# Reshaping a minibinder against a head decoration protein

An isoleucine sits on a surface loop of the Hyphomicrobiales head decoration protein, a hydrophobic side chain next to a polar glutamine. Together with neighbouring loops and an alanine-rich helix, it forms the site for a 64-residue minibinder. All structures and binding effects here are computed rather than measured, and they may be mistaken.

Target sequence: MGRALRTATWDEPTAVSDVLKSEKEGHFCRGVGVIKSGAGVCDIGLVLGKILTGAATATAKAGGNTGTGTVGAVAVNQGAKTGVYKVRFTAATVFQVLDPDGNVIGGNGATGTAFADDLGFTIAAGGTAFIAGDGFDITVAAGSGKLVAYDPTANDGSQIADSVLLHKVDATSADVAGAVILANGPAEISPAGLKWGANVTTQAHRDAALAVLAKKLILARQSA

Starting binder: SSQETIKVTLQLYGVKVGGKDLTIEDVKKLADKSSRKDDIIEALEALADMSGDENLMKLKKHLQ

In the starting model, the binder's first helix sets Glu4 and Val8 against target Ala204. The following loop brings Leu12 to target Pro152 and Gln159, and Tyr13 to target Ile160. The third helix lays Glu42, Ala46, Leu47 and Met50 along the target helix from Asp207 to Lys215. Each step modifies the template, meaning the best design so far, and is compared with it.

## Step 1: L12N

Predicted binding by the L12N variant trails far behind that of the template. Binder Leu12 rests against target Pro152 and Gln159, and a backbone hydrogen bond links it to Gln159. Asparagine is similar in size but polar, and with it the binder has no reliable placement. Burying an amide here may cost more in lost hydration than it returns.

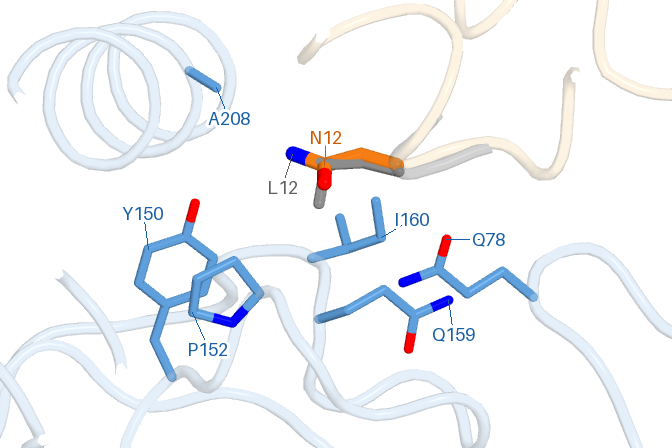
L12N overlaid on the template pose, with the old side chain gray, the new one orange, and target residues including Pro152, Gln159 and Ile160 blue. Each close-up shows one of several predicted models, with close polar atoms joined by dashes; only those that persist from model to model count as bonds in the text.

## Step 2: V8S

Where V8S is made, the binder's computed affinity falls sharply. Val8, in the first helix, touches target Ala204 and His205, whereas the serine variant yields no dependable pose. A hydroxyl is plausibly a poor partner for the methyl group of Ala204.

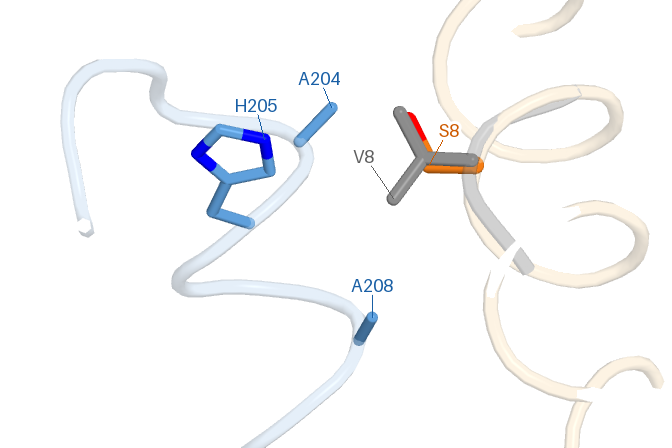
V8S overlaid on the template pose, beside target Ala204, His205 and Ala208.

## Step 3: Q11L, E42S and M50W

Together, these replacements appear to impair modelled binding. In the template, Gln11 grazes target Gln78, Glu42 lies against Lys215, and Met50 covers Asp207 and Leu210. The variant's placement is uncertain. Serine removes a negative charge near the lysine and tryptophan may crowd the target helix, but no single replacement can be blamed.

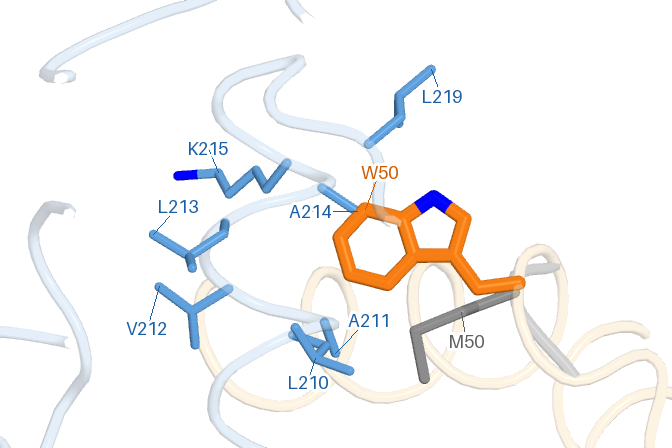
M50W overlaid on the template pose, near target Leu210, Ala211 and Ala214.

## Step 4: L12K

Variant L12K behaves as a compromised binder in the prediction. Leucine's contacts with target Pro152 and Gln159 give way to an unresolved interface. Lysine has a long hydrocarbon stem, but its charged tip probably suits the target's proline ring poorly.

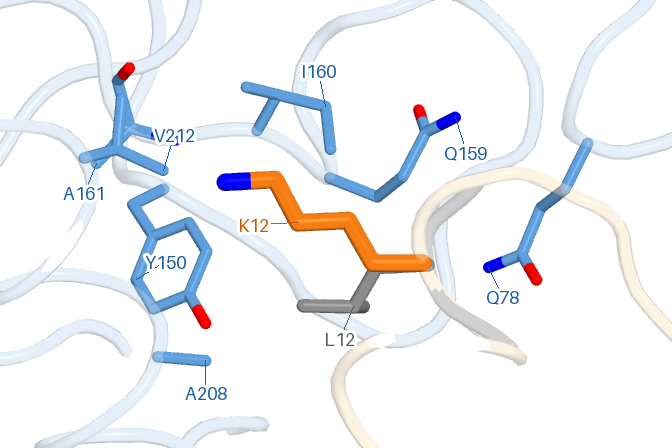
L12K overlaid on the template pose, near target Gln78, Gln159 and Ile160.

## Step 5: T5M, V8T and E42Q

Binding by this variant is predicted to trail that of the template. Binder Thr5 originally skims target Ala204 and Asp207, Val8 meets Ala204 and His205, and Glu42 meets Lys215. No trustworthy pose emerges afterwards. Threonine keeps valine's branching but adds polarity, echoing V8S, although the larger methionine or the lost charge could also matter.

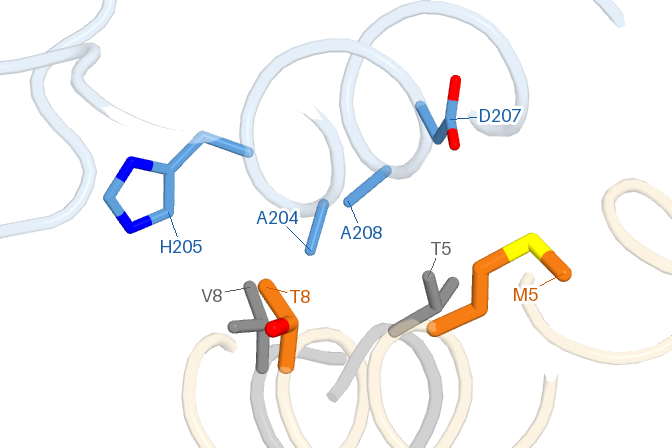
V8T and T5M with target Ala204, His205, Asp207 and Ala208.

## Step 6: E4D, L12K and K16R

With these replacements, expected affinity drops steeply. Binder Glu4 leans on target Ala204, Leu12 on Pro152 and Gln159, and loop residue Lys16 only brushes Ala116 and Asp117. The variant cannot be placed with confidence. L12K alone is already unfavourable, and the larger loss suggests that the other replacements add a cost despite conserving charge.

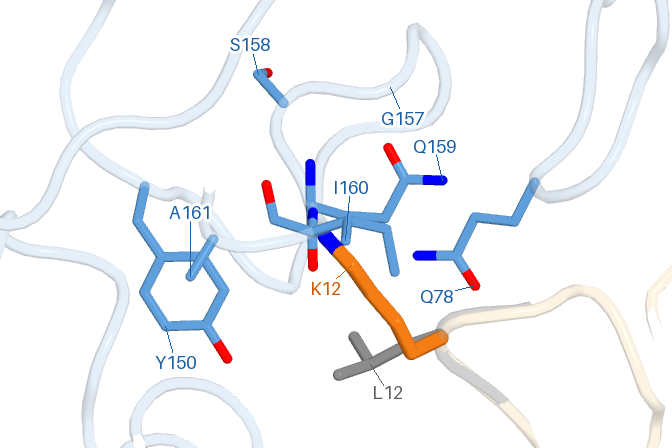
L12K overlaid on the template pose, near target Tyr150, Gln159 and Ile160.

## Step 7: Y13V

Y13V appears to impair predicted binding severely. Tyr13, in the binder's loop, lies against target Ile160, and the valine variant has no well-defined docking. Valine is hydrophobic too, so the reach and broad face of the aromatic ring are probably what is missed.

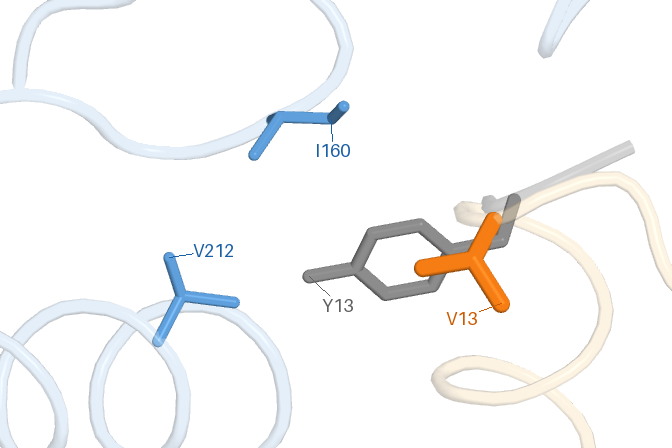
Y13V with target Ile160 and Val212.

## Step 8: R36Y

Variant R36Y behaves as a greatly improved binder in the model. Arg36, in a binder loop, has no lasting contact with the target. Tyrosine settles against target Gly79 and hydrogen-bonds to the backbone of Gly79 and Ala80, while binder Ser35 gains a hydrogen bond to target Lys81. Glycine leaves its backbone accessible, which likely lets the ring approach closely and extend the interface. R36Y enters the template.

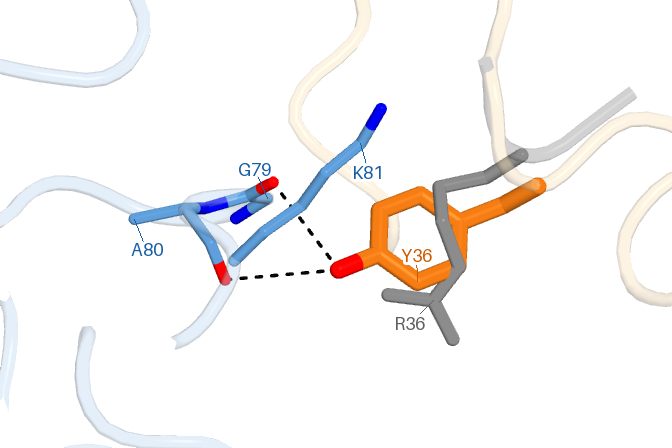
R36Y with target Gly79, Ala80 and Lys81.

## Step 9: L12P

Computed binding by the L12P variant falls far short of the template's. Leucine's fit against target Pro152 and Gln159 is replaced by no convincing arrangement. Proline is nonpolar, but it is shorter and restricts the backbone, which the loop seems not to accommodate in this template.

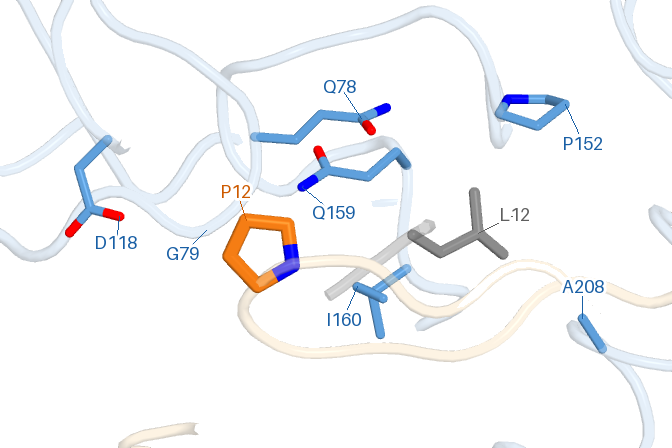
L12P overlaid on the template pose, near target Pro152, Gln159 and Ile160.

## Step 10: L12E, E42Y and D49S

Where these replacements are made, predicted affinity plunges. Glutamate puts a charge where Leu12 meets target Pro152, and tyrosine removes the acid beside target Lys215. Binder Asp49, in the third helix, has no stable partner to lose. The new pose is unreliable, and either interface replacement could account for the decline.

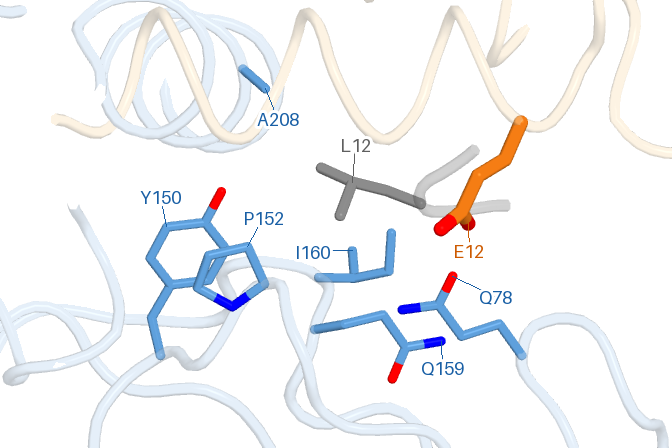
L12E overlaid on the template pose, near target Tyr150, Pro152 and Gln159.

## Step 11: E42Q

E42Q appears to weaken modelled binding greatly. Binder Glu42 lies along target Lys215, while the glutamine variant finds no secure position. Because glutamine has nearly the same shape, this isolated replacement suggests that the negative charge near the lysine matters.

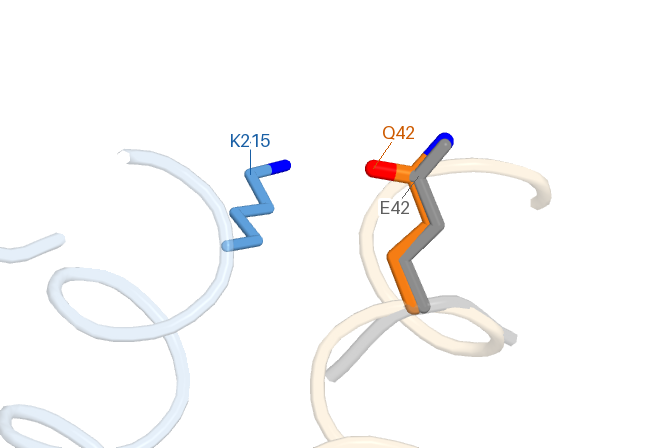
E42Q with target Lys215.

## Step 12: A43L

Variant A43L is predicted to be a badly compromised binder. Ala43, in the third helix, only just reaches target Ala211, and with leucine the complex becomes ill-defined. A light contact need not mean spare room: the two helices may lie too close for a larger side chain.

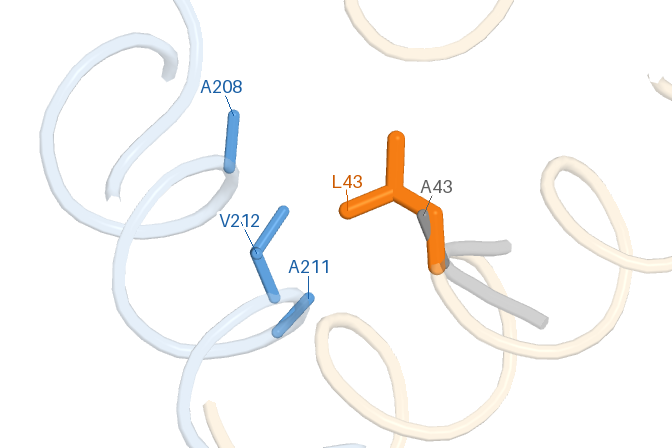
A43L overlaid on the template pose, beside target Ala208, Ala211 and Val212.

## Step 13: E4K

Predicted binding by the E4K variant resembles that of the template. Binder Glu4 rests on target Ala204, and lysine touches it more lightly. Tolerance of a charge reversal suggests a peripheral position whose side chain ends in solvent. The template keeps Glu4.

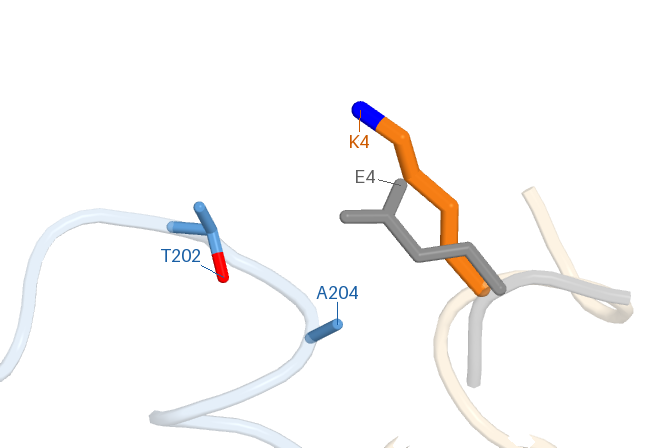
E4K with target Thr202 and Ala204.

## Step 14: K29E

Where K29E is made, the binder's computed affinity climbs. Position 29, in the second helix, has no persistent target contact as either lysine or glutamate. Elsewhere, binder Asp39 gains a backbone hydrogen bond to target Lys215. The local contacts do not explain the gain, which may arise indirectly through overall charge or helix positioning. K29E is carried forward.

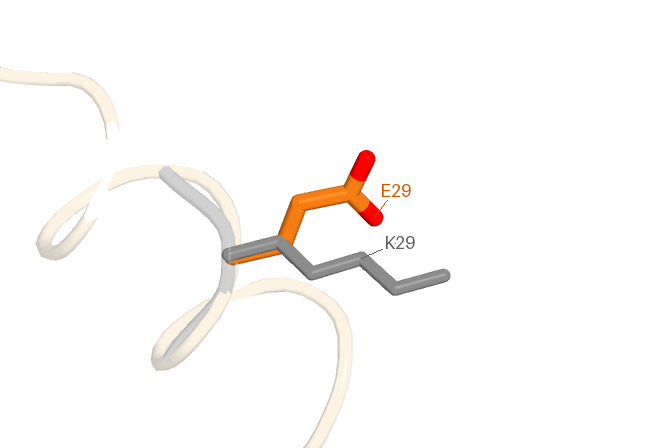
K29E, with no target residue close enough to be drawn.

## Step 15: V8A, L12P and E45V

This combination appears to improve predicted binding greatly. Binder Ala8 retains valine's contact with target Ala204 but gives up His205. Pro12 keeps both the contact and the backbone hydrogen bond with target Gln159, while losing Pro152. Position 45, in the third helix, has no regular target partner before or after.

L12P alone is strongly unfavourable in step 9, so its effect evidently depends on context. Perhaps the smaller Ala8 lets the stiffened loop settle differently, but E45V and the inherited K29E also distinguish the two cases. All three replacements enter the template, with none individually credited.

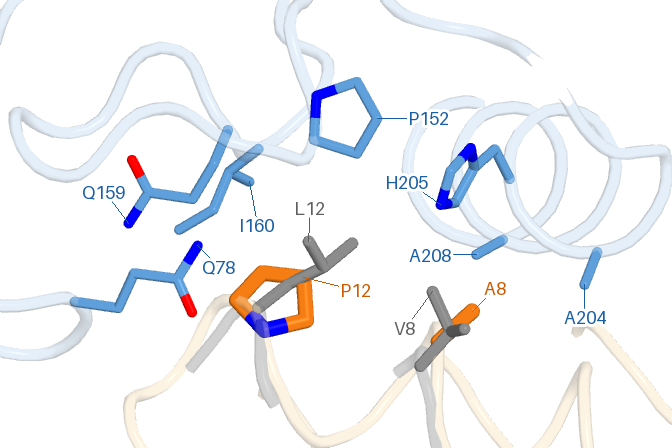
L12P and V8A with target Pro152, Gln159, Ala204 and His205.

## Step 16: E4I, A8L and Y36F

This variant behaves as a much poorer binder in the calculation. In the template, Glu4 now only grazes target Ala204, Ala8 sits against it, and Tyr36 contacts target Gly79 and hydrogen-bonds to its backbone. No credible pose remains. Leucine may overfill position 8 and phenylalanine lacks tyrosine's hydroxyl, but these effects cannot be separated from each other or from E4I.

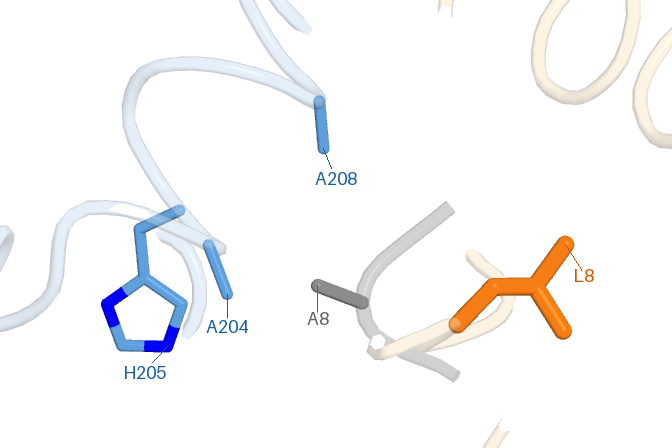
A8L overlaid on the template pose, beside target Ala204, His205 and Ala208.

## Step 17: Y13A, K16M and A43K

Expected binding by this variant lags far behind the template's. Binder Tyr13 covers target Ile160, Lys16 brushes Asp117, and Ala43 lightly meets Ala211 and Lys215. The variant's binding geometry is uncertain. Removing the ring at 13 and enlarging 43 recall steps 7 and 12, and either could suffice.

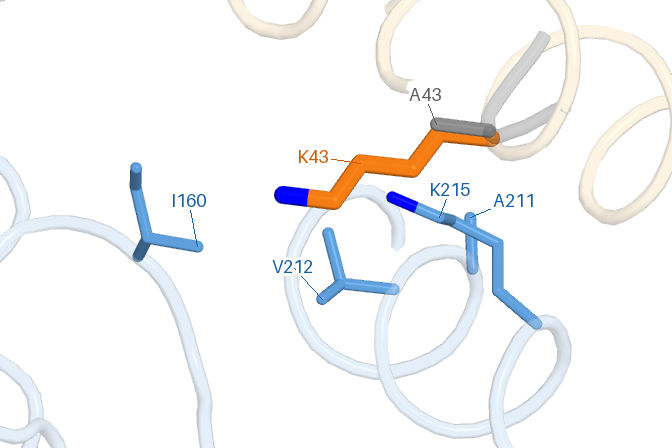
A43K overlaid on the template pose, near target Ile160, Ala211, Val212 and Lys215.

## Step 18: Q11R

Where Q11R is made, predicted affinity is preserved. Glutamine and arginine at this first-helix position both make only glancing contact with target Gln78. Binder Pro12 picks up a contact with target Ile160, without evident benefit. The template keeps Gln11.

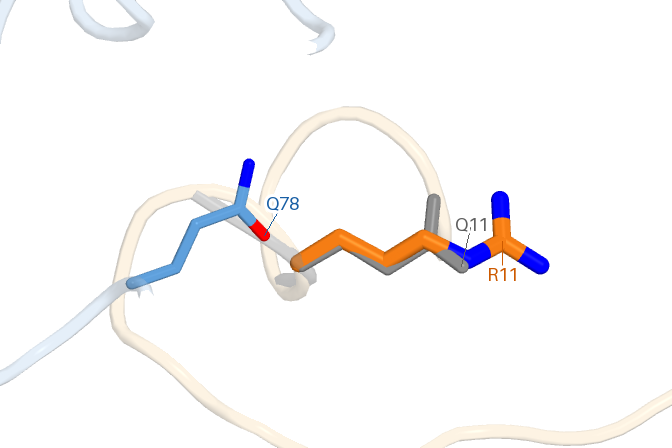
Q11R with target Gln78.

## The resulting design

The best design is the template from step 15, carrying V8A, L12P, K29E, R36Y and E45V. It is predicted to bind far better than the starting binder, and its interface is modelled with confidence.

Final binder: SSQETIKATLQPYGVKVGGKDLTIEDVKELADKSSYKDDIIEALVALADMSGDENLMKLKKHLQ

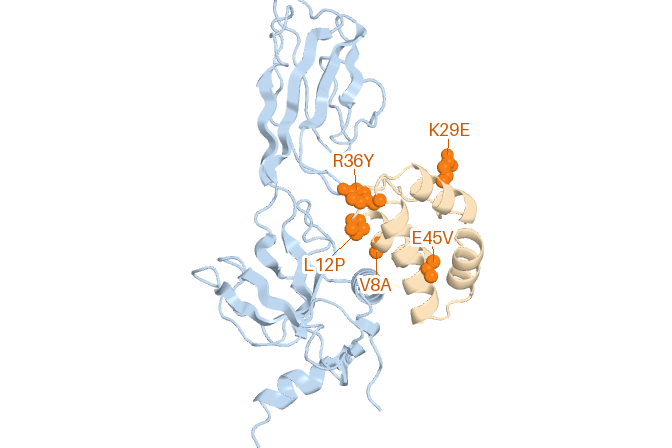
The whole final complex, with the target pale blue, the binder pale orange, and side chains that differ from the start as orange spheres.

## What this target wants from a binder

Along the target helix, the predictions favour a close, largely nonpolar fit. Binder Thr5 and Ala8 meet target Ala204, while Ala46, Leu47 and Met50 surround Ala211, with Leu47 also reaching Asp207 and Met50 reaching Leu210. Acidic residues suit target Lys215: binder Asp39 forms a salt bridge with it in the final model, and Glu42 lies alongside.

At the target loops, the predictions favour tyrosine at binder position 13 against Ile160, and tyrosine at 36 against the Gly79 backbone, supported by Ser35 bonding to Lys81. Binder position 12 prefers a nonpolar residue beside target Gln159, with proline succeeding only in the company of Ala8, Glu29 and Val45. Glu29 is favoured despite lying away from the interface, and positions 4 and 11 each tolerate a positive charge.

The models argue against polar side chains at binder positions 8 and 12, added bulk at 43 and possibly 8, a small residue at 13, and loss of the negative charge at 42.